Nanobody mutants against a Clostridium thioredoxin family protein

The target was a thioredoxin family protein from Clostridium: MIKVSVIESIKNLIQDNKLVLLYIYSRQCSVCHALLPKIKFLLKKYPEIKLKVISIDDCTEVAGEFSIFTVPTVMLYINGKEYIRRARFISIEELDKSIERYYKIMFG

The starting nanobody, numbered sequentially along its chain, was: EVQLVESGGGLVQPGRSLTLSCAASGFSISINDMGWYRQAPGKQRELVAAISGKSTLYADSVKGRFTISRDNAKNSIYLQMNSLRPEDTALYYCAARLLGRPKDYWGQGTQVTVSS

Computed backbone of the complex, before any changes:
């Protein structure tokens, strides 16, 4: 087993970038599959945000490390710290408003 | 002040059932996310089952065999484990993510050992 895990890779991404949005899903979650394209489209407004898409089916330890209790879960990390977490029923409009607030603080 | 106390673990033969209980105190489970995680020796802690509002989430390895439930009146969650297998052997933790708090809460764990 490789000691540099999926978890360590995700943590490095979060530490190495100013803005990271994690999208956590499972393969059998139809809502998750429908929502992901909407997230990708939304992020076109926010070019500084790095998107990382993670399936808990591929690594259930991700759910333990990031405290995932349901899917979909979206988390925004700013300078390594979690500022947004939305889960289950995610409104793109509400998410956009929350992201915009932090993005304006960071980039004016 | 926040406490999660697991119970119900034990030694069982393959194919048998166990029910785990987690009594919560210091907060109401009704508005918070709760779950069961497990850690076998030499492995990382992994999701077993979680409950968030009316939604449940299960690891593929336990789907169809395990059922998570919530009893708001008793401020407790449960894990019904059926058709137990040796690979289910692990220390089982109750966990909570409380609304508005930056940290998760974990119980001490209850051991489940599935062996002939």
């Amino acid at each position: 087993m490789i000691k540099v895990s999926v978890i360590e890779s995700i943590k490095n991404l979060i530490q190495d970038n100013k803005l990271v949005l994690l999208y956590i899903y499972s393969r059998q979650c139809s809502v998750c599959h429908a929502l992901l394209p909407k997230i990708k489209f939304l992020l076109k407004k926010y070019p500084e945000i790095k998107l990382k898409v993670i399936s808990i089916d591929d690594c259930t330890e991700v759910a333990g490390e990031f405290s995932i209790f349901t899917v979909p879960t979206v988390m925004l990390y700013i300078n390594g710290k979690e500022y947004i977490r939305r889960a289950r029923f995610i409104s793109i409009e509400e998410l956009d408003k929350s992201i915009e607030r932090y993005y304006k603080i960071m980039f004016g | 002040e926040v406490q999660l106390v697991e119970s119900g673990g034990g030694l069982v033969q393959p194919g048998r059932s166990l029910t785990l209980s987690c009594a919560a105190s210091g907060f109401s489970i009704s508005i918070n996310d709760m779950g069961w995680y497990r850690q076998a020796p030499g492995k990382q802690r992994e999701l077993v089952a979680a409950i968030s509002g009316k939604s449940t989430l299960y690891a593929d390895s336990v789907k169809g065999r395990f059922t998570i439930s919530r009893d708001n009146a008793k401020n407790s969650i449960y894990l019904q484990m059926n058709s137990l297998r040796p690979e289910d052997t692990a220390l089982y933790y109750c966990a909570a993510r409380l609304l508005g708090r930056p940290k998760d809460y974990w119980g001490q764990g209850t051991q489940v050992t599935v062996s002939s």

All structures and effects on binding described here were predicted by computation, not measured.

The first mutant combined D33T in CDR1 with R97F in CDR3. Both original residues rested against the target's Phe69, and Arg97 also touched the target's Arg85 despite their like charges. Computed binding fell sharply. No reliable binding pose emerged, and this mutant alone could not apportion the loss.

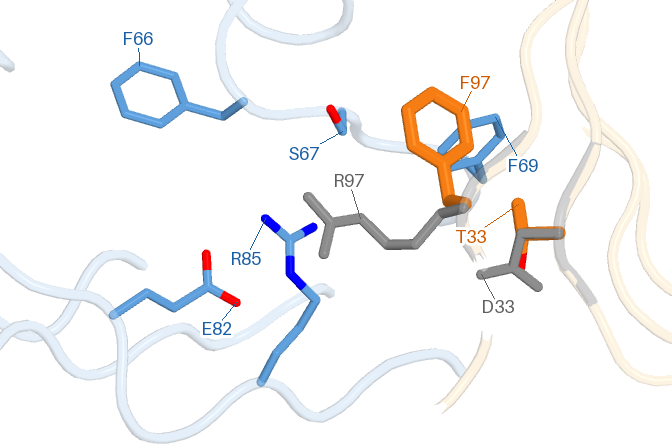
D33T and R97F overlaid on the earlier pose, with old side chains gray, new ones orange, and target residues, including Phe69, Glu82 and Arg85, blue. Each close-up shows one of several predicted models, with close polar atoms joined by dashes; the description keeps to bonds found in a majority of the models.

The next paired L57F with R97Q. In CDR2, Leu57 lay against the target's Ile56, Thr70 and Val71, while Arg97 spanned target Phe69 and Arg85. The pair was predicted to be severely damaging. The complex could not be modelled with confidence; a bulkier ring, the loss of arginine, or both may have been responsible.

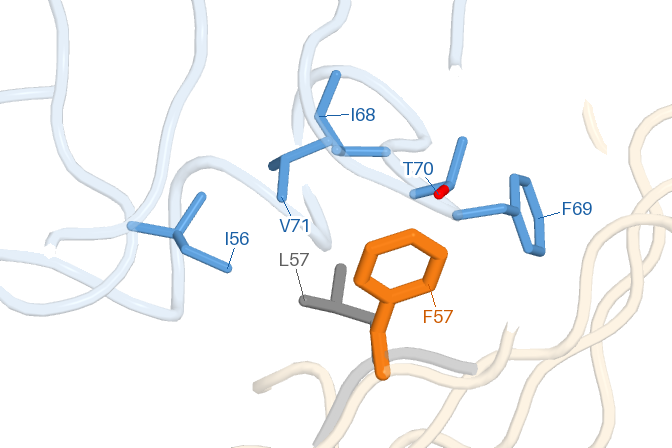
L57F overlaid on the earlier pose near target Ile56, Thr70 and Val71.

A95G and A96R altered adjacent CDR3 residues. Ala95 sat against the target's Phe69, which Ala96 only grazed. Computed binding went far down, leaving no dependable pose. Glycine may have removed a useful methyl contact, or arginine may have crowded the base of the loop.

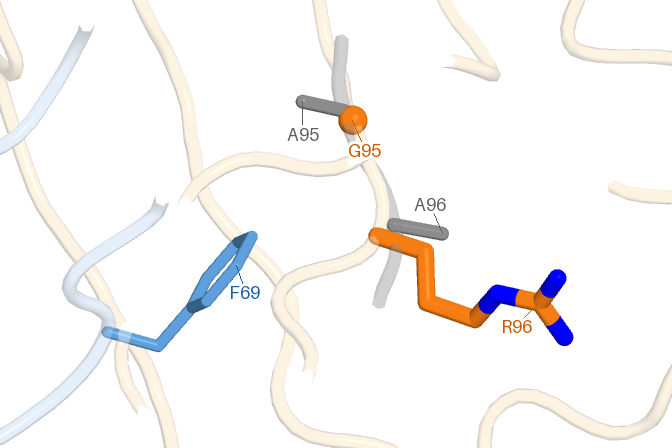
A95G and A96R overlaid on the earlier pose beside target Phe69.

R97F was then joined by D104H, replacing both the arginine beside target Phe69 and a CDR3 aspartate that hydrogen-bonded to target Ser67. The prediction was a heavy loss of binding. With the nanobody's placement uncertain, the histidine's own effect could not be judged.

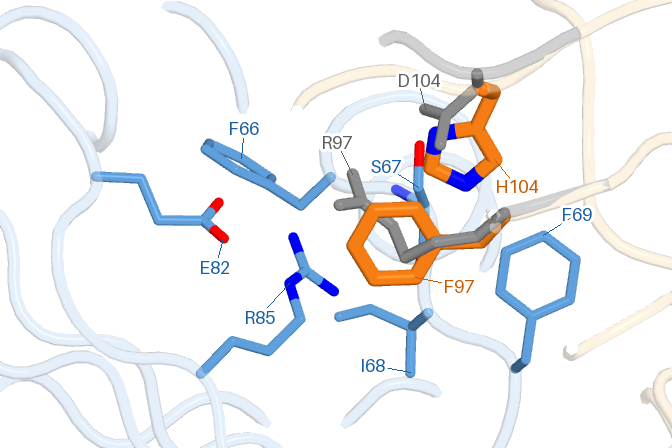
R97F and D104H overlaid on the earlier pose near target Ser67, Phe69 and Arg85.

R97F alone exchanged the arginine touching target Phe69 and Arg85 for a neutral aromatic residue. Computed binding dropped steeply, and no convincing pose remained. This mutation was therefore enough to account for the losses in both pairs containing it. Arginine's flexible reach or its charge probably mattered more than any repulsion from Arg85.

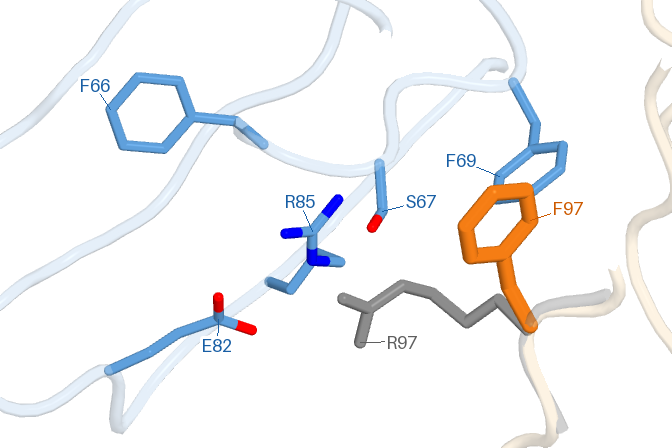
R97F overlaid on the earlier pose near target Phe69, Glu82 and Arg85.

I51Q put a polar amide at a CDR2 position that only brushed the target's Phe69. Computed binding went up greatly, and this became the best design so far. Gln51 made scarcely any contact either, but the nanobody's framework residue Leu47 gained a backbone-to-backbone hydrogen bond with target Thr60. The benefit may have been indirect, through a change in how the nanobody was seated.

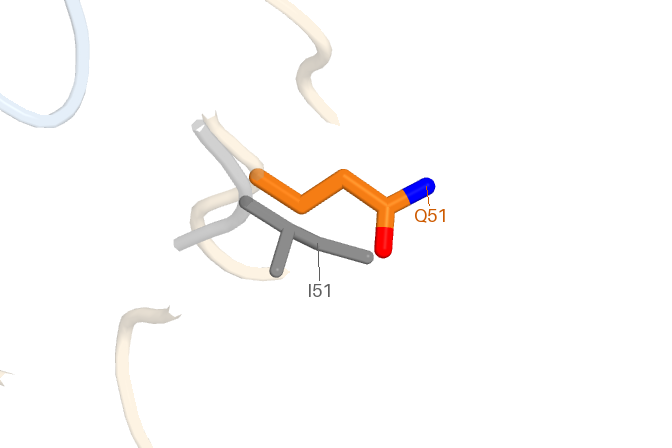
I51Q, with no target residue close enough to be drawn.

With Gln51 carried forward, S52Y replaced a CDR2 serine that touched target Thr70 and hydrogen-bonded to target Arg88, partly through backbone. It was predicted to be highly damaging. No trustworthy pose was found, suggesting that a large ring could not fit where the small hydroxyl side chain had served.

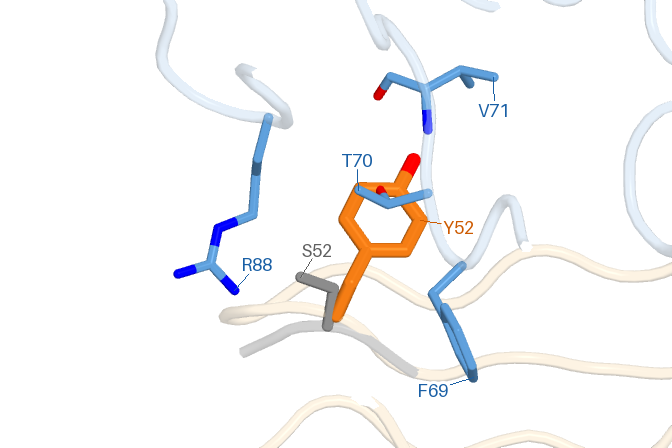
S52Y overlaid on the earlier pose near target Thr70 and Arg88.

G53T added a branched side chain to the neighbouring glycine, which lightly touched target Arg88. Computed binding declined sharply. Thr53 made no lasting target contact. The nanobody's Ser52 and Lys54 gained packing against target Arg88 and Phe89, respectively, but Ser52 lost its Thr70 contact and its backbone hydrogen bond to Arg88. Glycine probably permitted the loop shape that positioned Ser52.

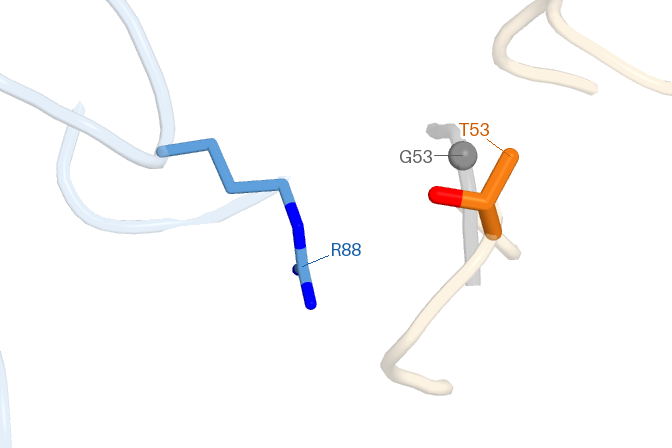
G53T beside target Arg88.

In CDR1, G35P replaced another glycine, this one at the fringe of target Phe69. A large fall in computed binding followed, with no well-defined complex. Proline restricts the backbone and lacks an amide hydrogen, so it may have distorted the strand beneath the binding surface.

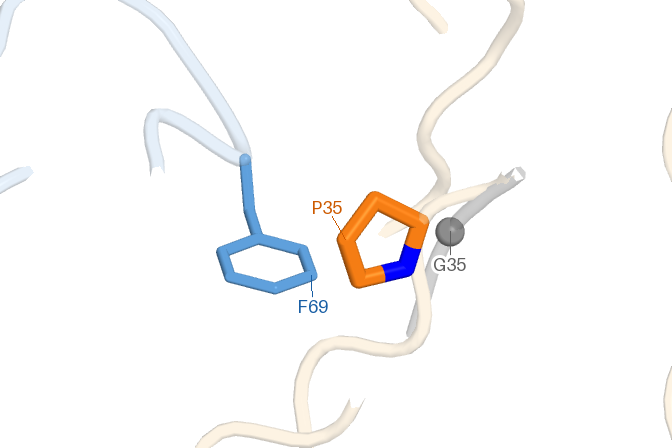
G35P overlaid on the earlier pose beside target Phe69.

D104T replaced the aspartate hydrogen-bonded to target Ser67 with an uncharged residue. The mutation was predicted to be advantageous and joined I51Q in the best design so far. Thr104 kept the hydrogen bond and also packed against Ser67. Its combination of hydroxyl and methyl groups probably let it do both.

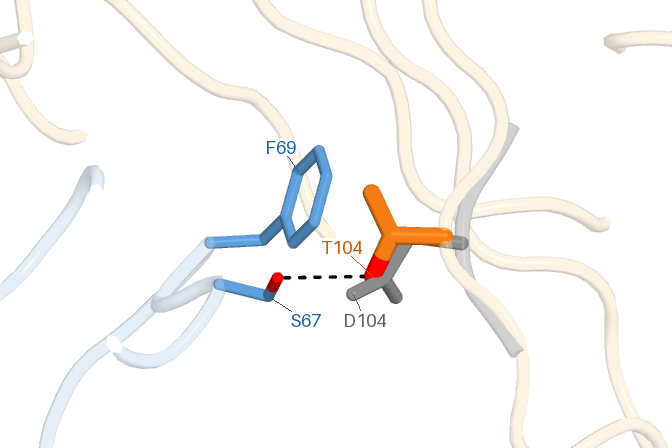
D104T beside target Ser67 and Phe69.

S52N and A59I came together in CDR2, where Ser52 engaged target Thr70 and Arg88 and Ala59 hardly reached target Thr60. Computed binding went down greatly, and the pose was uncertain. Crowding at position 52 would agree with the tyrosine result, although the isoleucine could also have contributed.

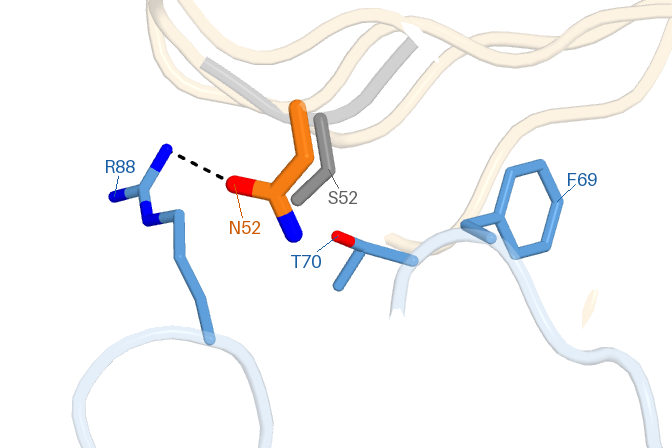
S52N near target Phe69, Thr70 and Arg88.

L57Y changed only the leucine lying against target Ile56, Thr70 and Val71. It was predicted to be very damaging, and gave no secure pose. This largely nonpolar patch seemed to suit a branched aliphatic side chain better than a broad ring, a reading also compatible with the earlier mutant containing L57F.

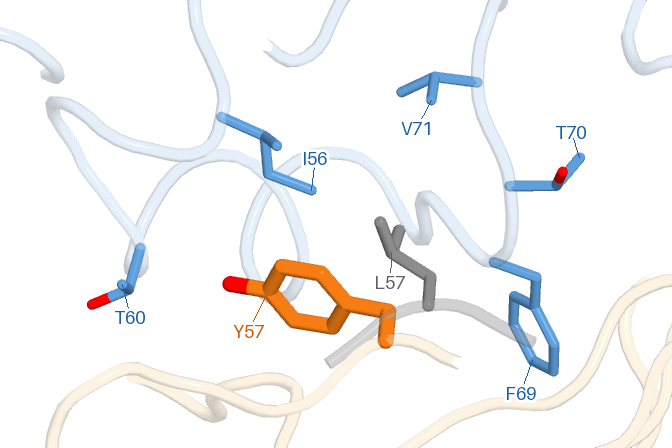
L57Y near target Ile56, Thr70 and Val71.

R97F was next made in the design carrying Gln51 and Thr104. Here Arg97 formed a salt bridge with target Glu82, besides touching Phe69 and Arg85. Computed binding again plunged, and the nanobody could not be placed reliably. Losing the salt bridge may have contributed, but could not be the whole reason, since R97F had also fared badly without that bridge to lose.

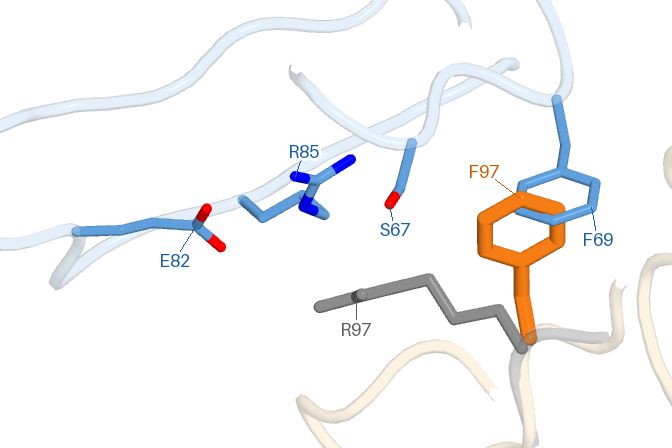
R97F overlaid on the earlier pose near target Ser67, Phe69, Glu82 and Arg85.

G100S and P102G changed two CDR3 residues that had no persistent contact with the target. Computed binding rose, and both were kept in the best design so far. Neither new residue engaged the target steadily, so contacts did not explain the gain. Altered loop shape or flexibility was a possibility, and neither mutation could be credited alone.

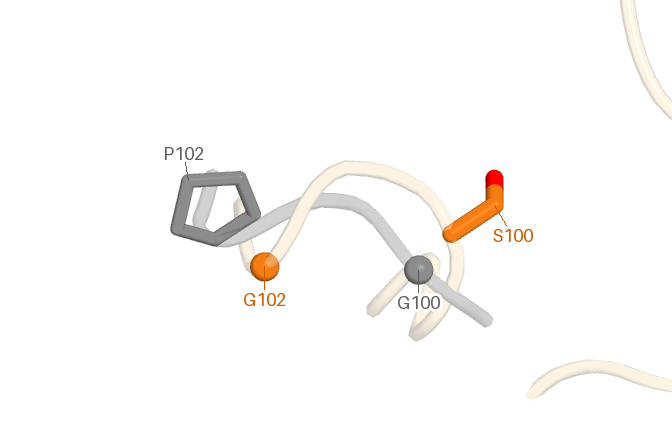
G100S and P102G, with no target residue close enough to be drawn.

S52L put a hydrocarbon side chain in place of the serine that met target Thr70 and Arg88. The predicted damage was severe, with no credible pose. Leucine is larger than serine and its side chain cannot hydrogen-bond. Since tyrosine and asparagine can, added bulk was the likelier common problem at this position.

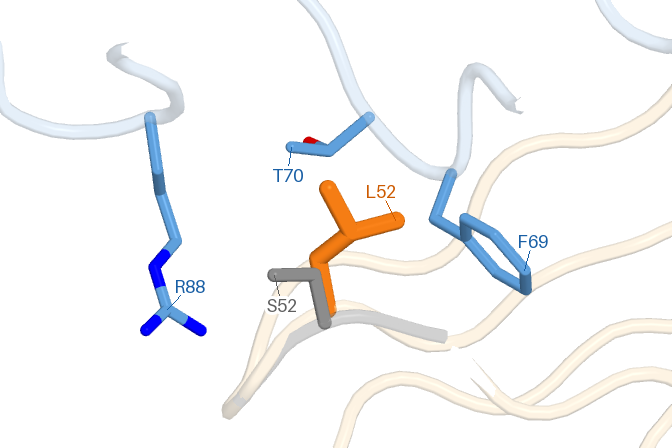
S52L overlaid on the earlier pose near target Phe69, Thr70 and Arg88.

A96S added a hydroxyl to the CDR3 alanine that skimmed target Phe69. It was predicted to be tolerated, leaving binding about the same, and was not carried forward. Ser96 remained just as peripheral, suggesting that either small side chain could serve.

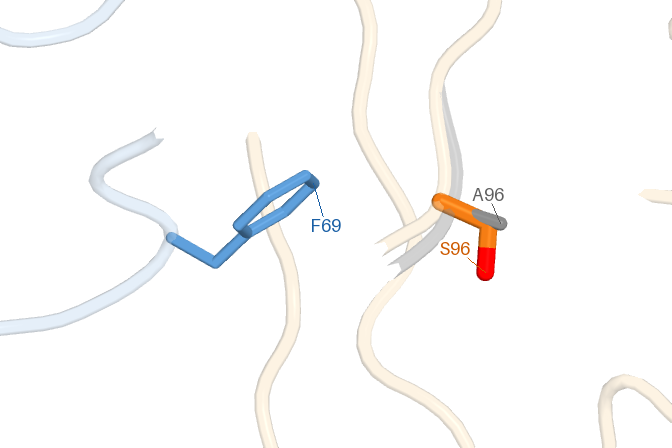
A96S beside target Phe69.

S55N replaced a CDR2 serine that hydrogen-bonded to target Thr70. Computed binding was essentially unchanged, and the serine was retained. Asn55 gave up that bond and leaned against target Arg88 instead, so one interaction may have offset the other.

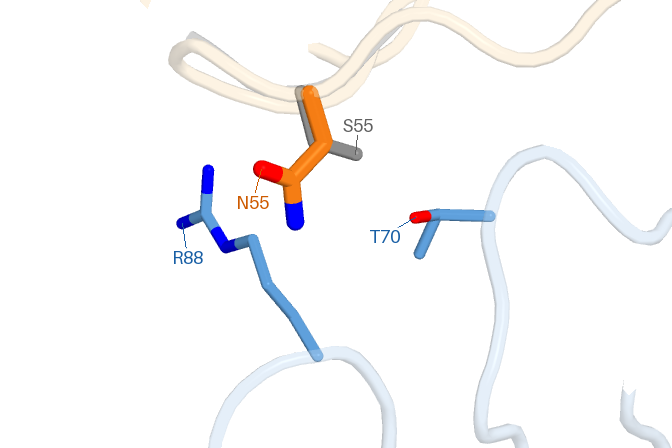
S55N near target Thr70 and Arg88.

The best design overall carried I51Q, G100S, P102G and D104T, with a confidently modelled interface and computed binding far above that of the start: EVQLVESGGGLVQPGRSLTLSCAASGFSISINDMGWYRQAPGKQRELVAAQSGKSTLYADSVKGRFTISRDNAKNSIYLQMNSLRPEDTALYYCAARLLSRGKTYWGQGTQVTVSS

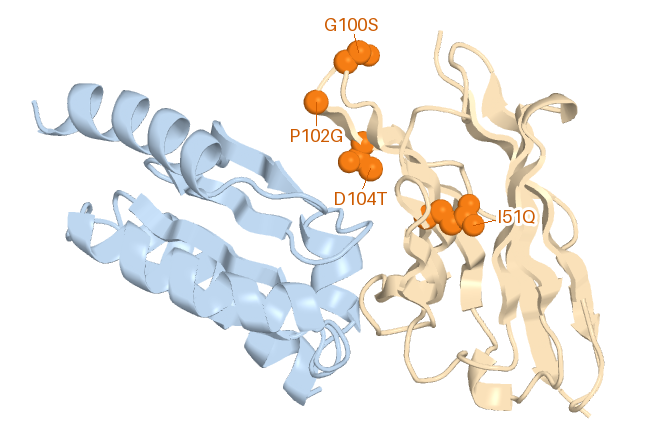
The final complex, with the target pale blue, the nanobody pale orange and side chains that differ from the start as orange spheres.

The predictions favored a binder that surrounded the target's Phe69 with Asp33, Tyr37, Ala50, Ala95, Arg97 and Thr104. Position 97 called for arginine, which also reached target Glu82 and Arg85, and position 104 for a compact residue able both to hydrogen-bond and to pack at target Ser67. In CDR2, the preferences were a small serine at 52 facing target Thr70 and Arg88, glycine at 53, and an aliphatic leucine at 57 against Thr70 and Val71. Framework residues Tyr37, Gln44, Glu46 and Leu47 covered the target helix from Thr60 to Gly64, although no alternatives were tried there.

With little or no direct contact, glutamine at 51 and the Ser100 and Gly102 pair were also favored, while positions 55 and 96 accepted modest polar substitutions. The predictions argued against aromatic rings at 57 or 97, larger side chains at 52, threonine at 53 and proline at 35.